# A nanobody against an archaeal MoaD/ThiS family protein

The starting design was a 113-residue nanobody aimed at a MoaD/ThiS family protein from Archaea. It sat with CDR2 against a helical face of the target, and CDR1 and CDR3 reaching toward neighbouring loops. Every structure and binding outcome described here was computed, not measured.

Target sequence: MHTKIKVQLVGPIAHSTGLKTLEIELQKENAKLSDLLETLSNRLPQLRNHLIEWATKPGSFIVSVDGEVVRDAGKPLNGGETVLIAPVLVGGSVQEMRVRCLNCGGRIDVPAGASEVLCPSCGTGFLVSWVSPSQPKIRGVKR

Starting nanobody: QVQLQESGGGLVQAGGSLRLSCAASGNPSAHAAIGWYRQAPGKEREFVAAILGSRVTSYADSVKGRFTISRDNAKNTVYLQMNSLKPEDTAVYYCASNRQSYWGQGTQVTVSS

A model of the two together, with the target as the first chain:
């Protein structure tokens, strides 16, 4: 049984590998998230430490399966899922997902998947959409 | 329900070896990613080694080259082979799974000089 999974990489992970998306085919019955992560670690060695850290520590990275954040490396994969791997905020910032405030020009850190942000410098609120898992864009001012 | 059972601890002379086991029961995913941690009296619990899947491993610097983590998927068991043991390795050793959501009871390792 062939389990095909689309993988989306966000932020420094995408930058260090040169890949934002890839497709992984698992040649295993009863495939699990851990099988995918092991395959990714072998294919993209730059990810090895990040993926084992996620699997063994709370709060290191976000992994989601079809938009649902997952906390268990044993989650079953049936094929056709999209798996997102994104950094978690540590100390309140996400280094690769920043936008400029359209009011004051200050930097705004955008948490992965956020639909709104506030500029910490001027307080202006913005609506955010995601062109890709790694590319937030301001869509308007939150009134 | 997930249960983790450590075994293999004991008293050993410095320079000796021990093999710890972490057997998982209940949910088959319980051992998909296993970490070993240790805690000496009066100290914080510290990371020792981890395995993701069957071959992706990580080690604390203090144990690299002396400890080896491995897995037997047929037995749902993760092993920690500890060689060249030192008195400073004395601690209660714990295994944990599911991003530290499930912990074993711990097994005592005592290394005499």
């Amino acid at each position: 049984m062939h389990t095909k999974i689309k993988v989306q990489l966000v932020g420094p992970i995408a930058h260090s590998t040169g890949l934002k998306t890839l497709e992984i085919e698992l040649q295993k019955e009863n495939a699990k998230l851990s099988d995918l992560l092991e395959t990714l670690s072998n294919r993209l060695p730059q990810l090895r430490n990040h993926l084992i850290e996620w699997a063994t520590k709370p709060g290191s990275f976000i992994v989601s399966v079809d938009g649902e954040v997952v906390r268990d490396a044993g989650k079953p994969l049936n094929g056709g899922e999209t798996v997102l791997i994104a950094p978690v905020l540590v100390g309140g910032s996400v280094q690769e997902m920043r936008v400029r405030c359209l009011n004051c020009g200050g930097r705004i850190d955008v948490p992965a998947g956020a639909s709104e942000v506030l500029c910490p410098s001027c307080g202006t609120g913005f609506l955010v959409s995601w062109v890709s898992p790694s590319q937030p864009k301001i869509r308007g001012v939150k009134r | 329900q997930v249960q983790l059972q450590e075994s293999g601890g004991g008293l050993v002379q410095a320079g000796g070896s021990l093999r710890l086991s972490c057997a998982a029961s209940g949910n088959p995913s319980a051992h998909a990613a296993i970490g070993w941690y240790r805690q000496a009296p009066g100290k914080e619990r510290e990371f020792v080694a981890a395995i993701l899947g069957s071959r992706v491993t990580s080690y604390a610097d203090s144990v690299k080259g002396r400890f080896t983590i491995s897995r037997d998927n047929a037995k749902n068991t993760v092993y920690l082979q500890m060689n060249s043991l030192k008195p400073e390795d004395t601690a209660v050793y714990y295994c944990a799974s599911n991003r530290q959501s499930y912990w074993g009871q711990g097994t005592q390792v005592t290394v005499s000089s």

Numbering runs sequentially along each chain, not by an antibody scheme. Substitutions always refer to the binder, and target residues are labelled as such.

In CDR2, L52 and V56 covered the surface around target L37 and I52, while S54 and R55 hydrogen-bonded to target E38. Framework Y37 bonded to the backbone of target T56. S29 in CDR1 reached target D72, and R99 in CDR3 lay between target W54 and R71. This design served as the initial lead.

## Contacts across the three CDRs

The first candidate was S29V/L52F/S58T/R99Y. S29 had bonded to target D72, L52 had rested on target S34, L37 and I52, S58 had touched target I52, and R99 had bonded to the backbone of target W54 and K57. These substitutions greatly weakened predicted binding. No reliable pose emerged, so the damage could not be traced to any one of them.

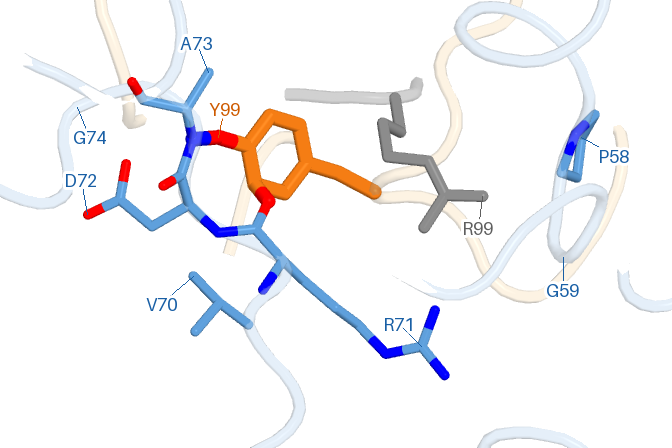
R99Y near target P58, R71 and D72, with the old side chain gray, the new one orange and target residues blue. Throughout, dashed lines are the polar contacts of just the one model drawn; the description keeps to bonds found in a majority of the models.

S29F/I34V changed the serine that met target D72 and G74, and an isoleucine that only grazed target T56. Predicted binding moved downward. F29 found no stable contact, and binder L52 lost its hold on target I52. Phenylalanine cannot replace a hydroxyl's hydrogen bond, which may have contributed.

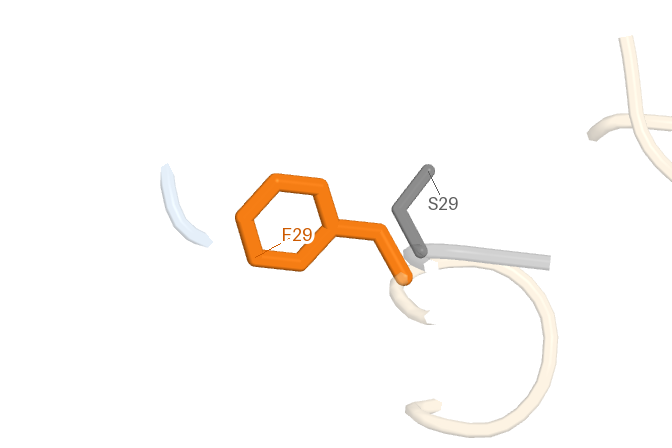
S29F, with the old binder overlaid on the new pose.

Next came P28L/I34V/S54D/R99Q. P28 had no lasting contact and I34 very little, whereas S54 bonded to target E38 and R99 to the target backbone. This variant was predicted to perform worse than the current lead. The pose shifted, D54 lost target E38, and Q99 only brushed target R71 and D72. An aspartate beside a glutamate suggested charge repulsion, though that was not tested alone.

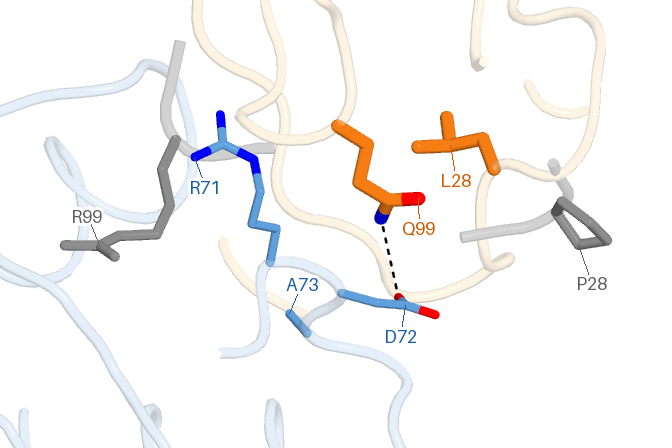
R99Q and P28L with target R71, D72 and A73, the old binder overlaid on the new pose.

P28D/G53V/S58D/R99P replaced the free P28, a glycine at the edge of target E38, the serine on target I52 and the backbone-binding arginine. Benchmarked against the current lead, it ranked far lower for predicted binding and had no dependable pose. Valine and proline both restrict the backbone, so the loops may have been distorted.

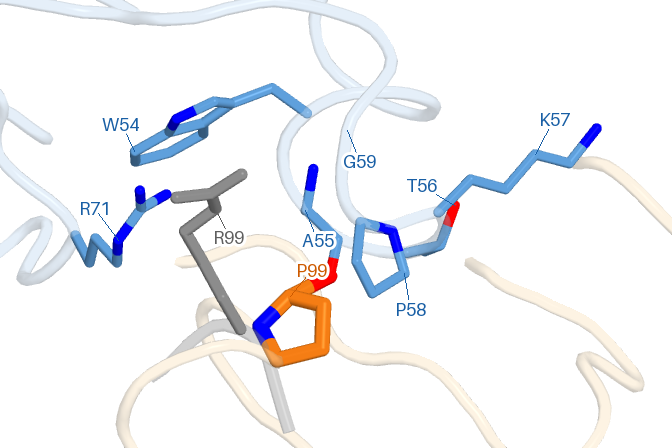
R99P beside target W54 through G59 and R71.

## The target's D72 loop and helical face

N98R lengthened a CDR3 residue that had hardly reached target R71 and D72. There was reason to expect binding neither stronger nor weaker, and the lead was kept. R98 packed on target D72 without forming a salt bridge. Any attraction to that aspartate may have been offset by the nearby positive target R71.

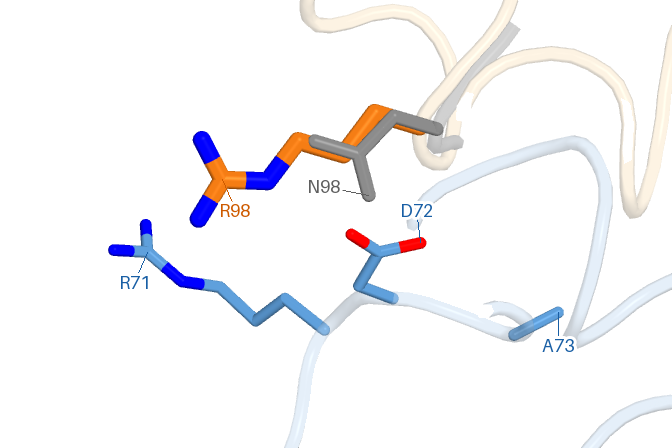
N98R beside target R71, D72 and A73.

P28F/S29Y put aromatic rings in place of the non-contacting proline and the serine on target D72 and G74. Were the binder to take on both, the predicted result would be a large loss of binding. The complex had no trustworthy pose. Adjacent bulky rings may have fitted poorly against this polar loop.

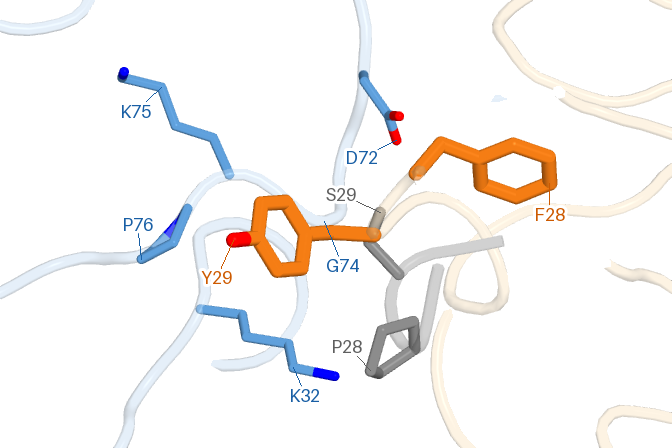
S29Y and P28F near target D72, G74, K75 and P76.

In P28K/I51K/L52F/S54E, P28 had been free and I51 marginal to target I52, while L52 had covered target L37 and I52 and S54 had bonded to target E38. The set sharply weakened predicted binding and left no convincing pose. Plausible causes included a lysine at a normally inward-facing position, crowding by F52, and another acid facing target E38.

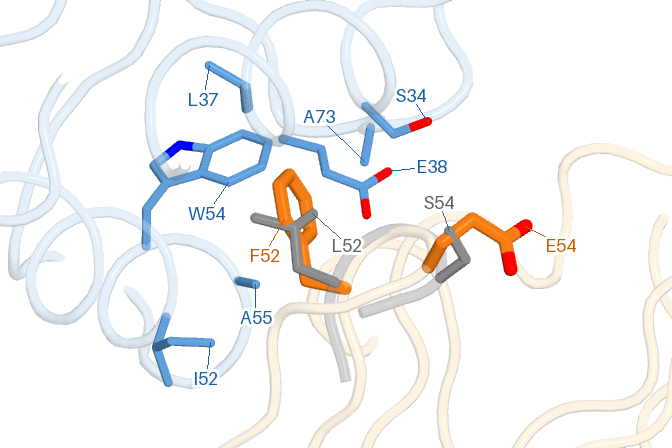
L52F and S54E near target S34, L37, E38 and I52.

I34V/S54D/S58D/R99K altered the light touch on target T56, the bonds to target E38, the packing on target I52 and the bonds to target W54 and K57. Predicted binding went steeply downward. D54 and K99 retained only glancing contacts, D58 lay against hydrophobic target I52, and binder S29 lost its bond to target D72. Keeping a positive charge at position 99 had not preserved its hydrogen bonds.

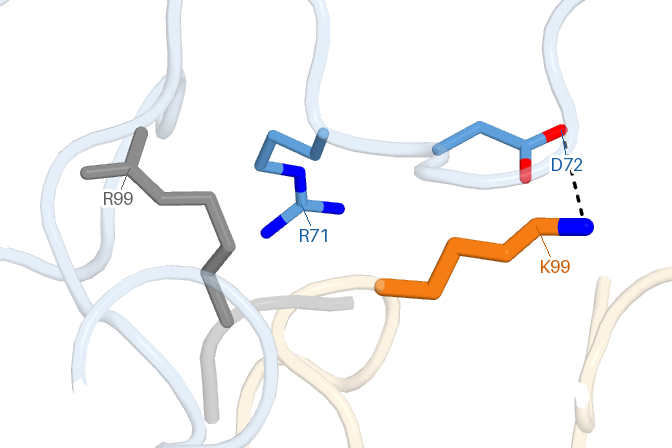
R99K with target R71 and D72, the old binder overlaid on the new pose.

G53P/S58Q changed two small CDR2 residues, one skirting target E38 and the other resting on target I52. The variant was predicted to perform far worse than the current lead, and no pose could be assigned with confidence. Proline may have forbidden a turn that glycine allowed, although Q58 could also have mattered.

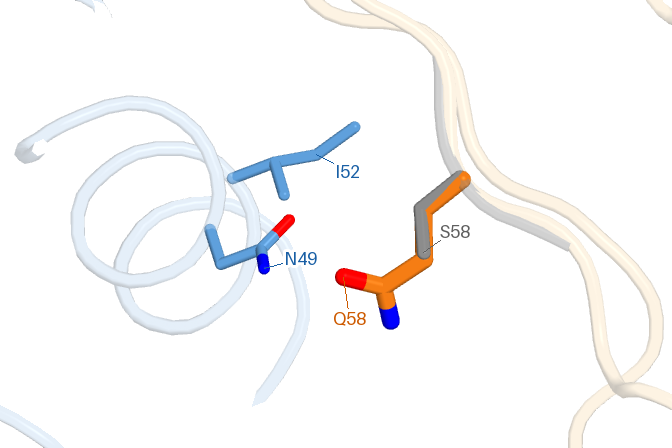
S58Q near target N49 and I52, the variant overlaid on the earlier design's pose.

## CDR3 and target W54 through R71

R99Q was then tried alone. The arginine had bonded to the backbone of target W54 and K57 and packed against target A55, P58 and R71. Benchmarked against the current lead, the variant ranked higher for predicted binding and replaced it. Q99 kept the bond to target W54 and added a backbone-to-backbone bond with target A55. A neutral amide probably supplied hydrogen bonding without pressing a positive charge against target R71. The earlier decline with P28L/I34V/S54D/R99Q therefore seemed to stem from its accompanying substitutions.

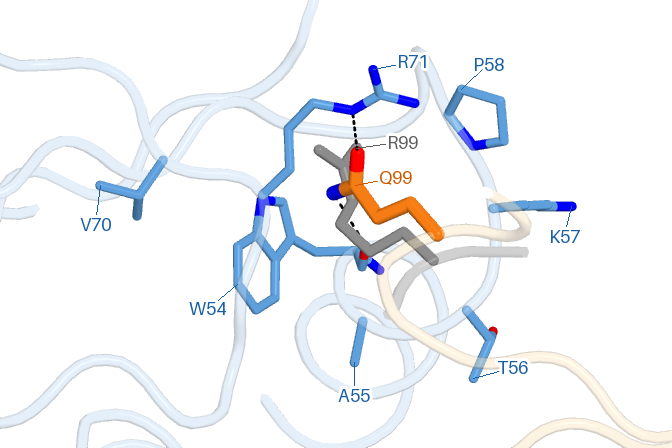
R99Q among target W54, A55, K57, P58 and R71.

A30L/S101E, made on this R99Q lead, changed an alanine with no steady contact and a serine on the fringe of target R71. There was reason to expect stronger binding, and both substitutions were carried forward. The contacts did not explain the gain, since L30 stayed free and E101 remained peripheral. Longer-range attraction between E101 and target R71 was one possibility.

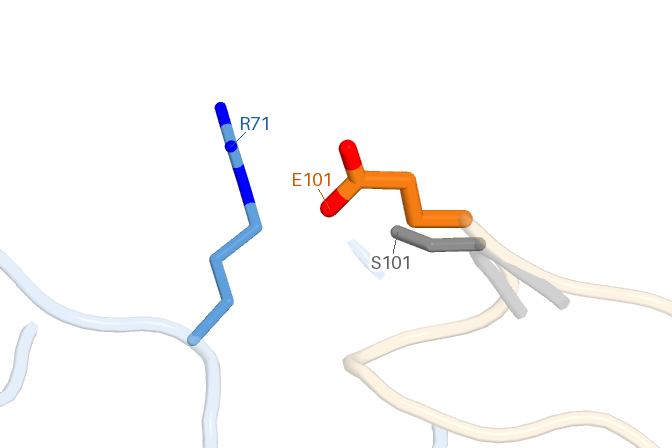
S101E near target R71.

S54G/N98I/Q99L/Q100L removed four polar side chains. In the current lead, S54 bonded through its backbone to target E38, N98 packed on target D72, and Q99 and Q100 bonded to the backbone of target W54 and T56, respectively. Adopting the set would bring a large predicted loss of binding. No reliable pose remained, perhaps because leucine side chains could not make the glutamines' hydrogen bonds.

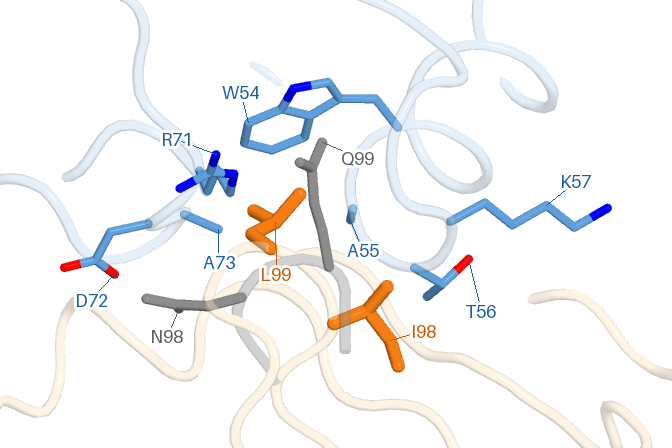
Q99L and N98I near target W54 through K57, R71 and D72, the variant overlaid on the earlier design's pose.

## CDR1 and CDR2 on the loop and helices

I34V/V56P changed the residue grazing target T56 and a valine that spanned target E38, S41, R48 and I52. The pair weakened predicted binding. P56 still met target E38 and I52 but no longer S41 or R48, and new packing of binder N98 on target R71 apparently did not compensate. The proline ring probably covered the helical face less well.

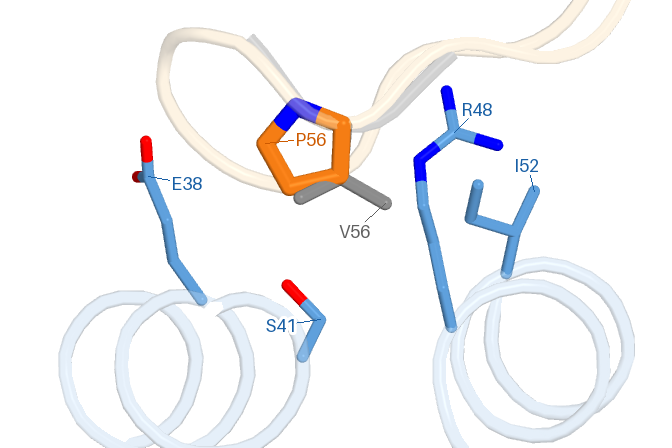
V56P against target E38, S41, R48 and I52.

The next candidate was S29Q/H31F/I34V/S58G. In the current lead, S29 only packed on target G74, H31 had no stable contact, I34 brushed target T56 and S58 rested on target I52. Predicted binding moved upward, and all four substitutions joined the lead. Q29 bonded to target D72 and packed along G74 and K75, while F31, V34 and G58 made little or no contact. Binder F47 gained packing on target T56, and binder A33 and L52 on target A55, although some CDR2 contacts were lost, including the bond from R55 to target E38. Glutamine's reach and a reseated CDR2 may both have helped. I34V, present in several weaker candidates, was evidently tolerable here.

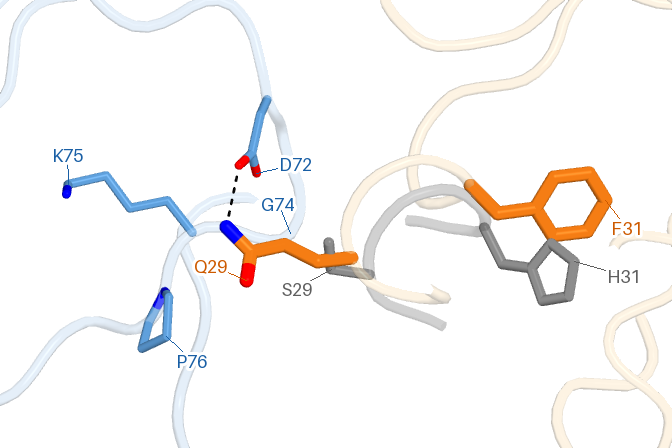
S29Q and H31F near target D72, G74, K75 and P76.

A32D/G53D/R55V/N98K followed. A32 had packed on target A73 and N98 on target D72, while G53 and R55 lay loosely near target E38. This variant was predicted to perform far worse than the current lead. Both aspartates formed salt bridges with target K32, but D53 also sat near target D35 and E38, and K98 near target R71. V55 packed on target E38, and binder A33 and L52 lost target A55. Repulsion and lost packing probably outweighed the new bridges.

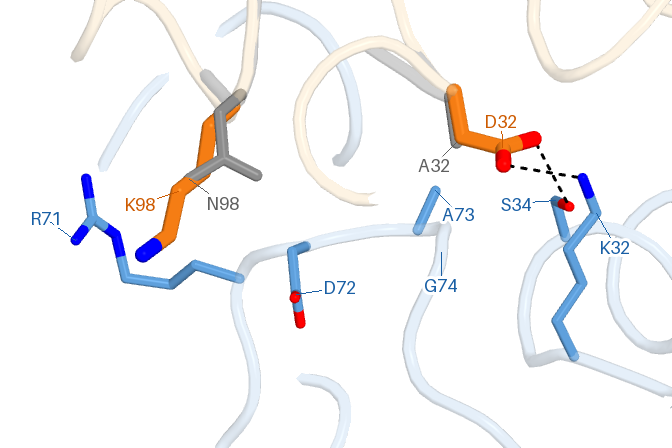
A32D and N98K near target K32, S34, R71 and D72.

Q29L replaced the glutamine that bonded to target D72 and lay along G74 and K75. Benchmarked against the current lead, it ranked lower for predicted binding. L29 kept only the packing on target G74. Because this substitution stood alone, it suggested that position 29 benefited from a polar tip as well as length.

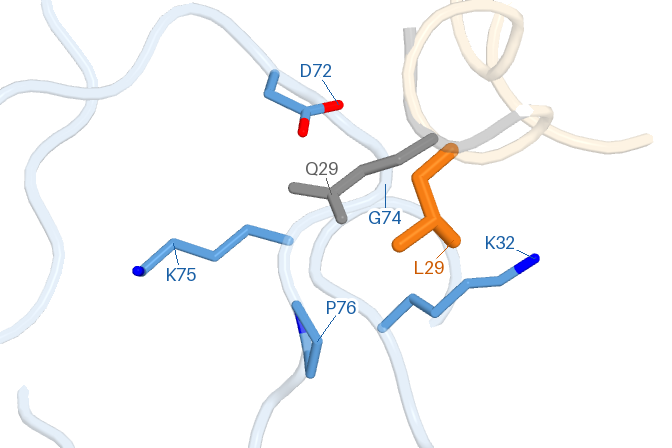
Q29L beside target D72, G74 and K75.

L30F/A32P changed a leucine that barely reached target D72 and the alanine on target A73. There was reason to expect weaker binding. F30 only skimmed target K32, P32 extended its packing to target S34 and G74, and CDR2 regained bonds to target E38. However, binder Q29 lost target D72 and G74, so reshaping CDR1 may have cost more than it gained.

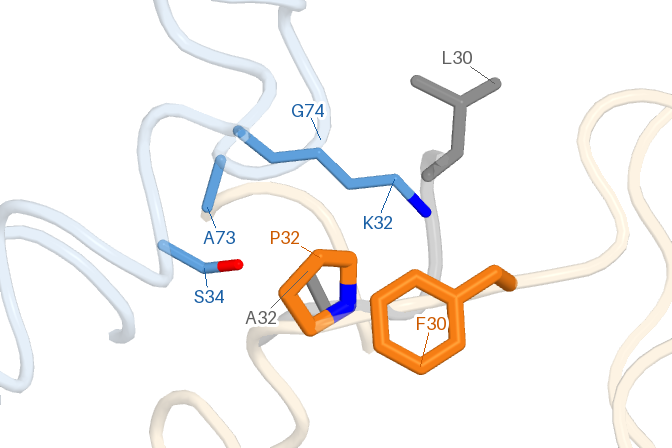
A32P and L30F with target K32, S34, A73 and G74, the old binder overlaid on the new pose.

A50L/L52W enlarged the alanine on target I52 and the leucine on target L37, L51 and A55. Were the binder to take on this pair, a large loss of binding would be predicted. No credible pose was found, probably because the closely packed helical face had no room for the extra bulk.

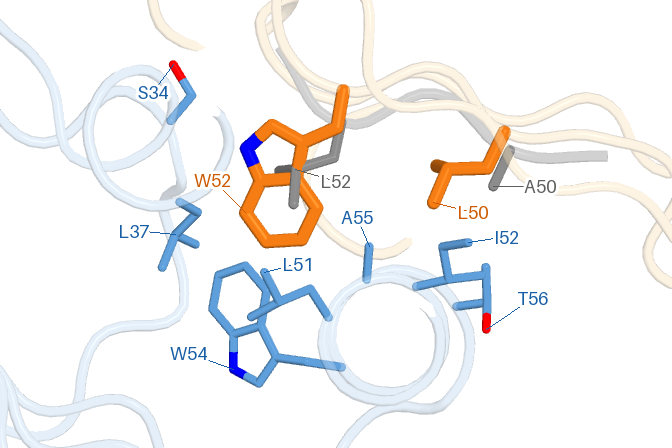
L52W and A50L near target L37, L51, I52 and A55.

## What this target wants from a binder

The best design overall carried S29Q/A30L/H31F/I34V/S58G/R99Q/S101E. Its predicted binding was far better than the starting design's, and its interface was modelled with confidence.

Final nanobody: QVQLQESGGGLVQAGGSLRLSCAASGNPQLFAAVGWYRQAPGKEREFVAAILGSRVTGYADSVKGRFTISRDNAKNTVYLQMNSLKPEDTAVYYCASNQQEYWGQGTQVTVSS

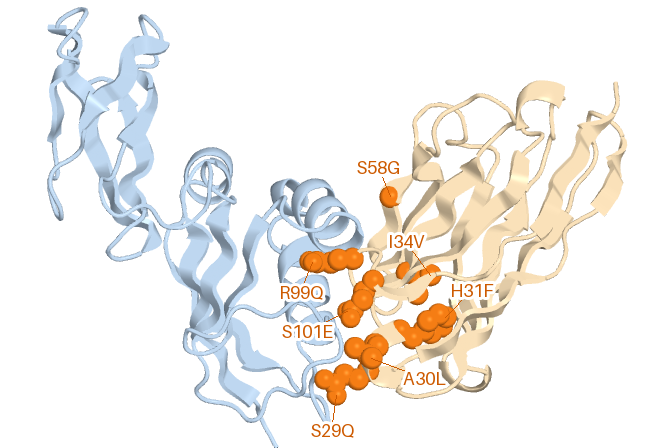
The final complex, with the target pale blue, the binder pale orange and side chains that differ from the start as orange spheres.

The predictions favor a compact hydrophobic centre: binder A50 on target I52, L52 on target L37, L51 and A55, and V56 on target E38, S41 and I52. Small A32 and A33 fitted against target A73 and A55, while framework Y37 and F47 held target T56.

Around that centre, they favor neutral hydrogen-bonding residues. The clearest evidence was for glutamine at 29, reaching target D72, and at 99, engaging the backbone of target W54 and A55 beside R71. Q100 bonded to the backbone of target T56, and S54 to target E38 through its own backbone.

The predictions argue against a hydrophobic residue at 29 or arginine at 99. More tentatively, since these changes came in combinations, they disfavor aromatic bulk at 52, acids at 53 or 54 near target E38, replacing G53, prolines in the contacting loops, and hydrophobic replacements for the CDR3 glutamines.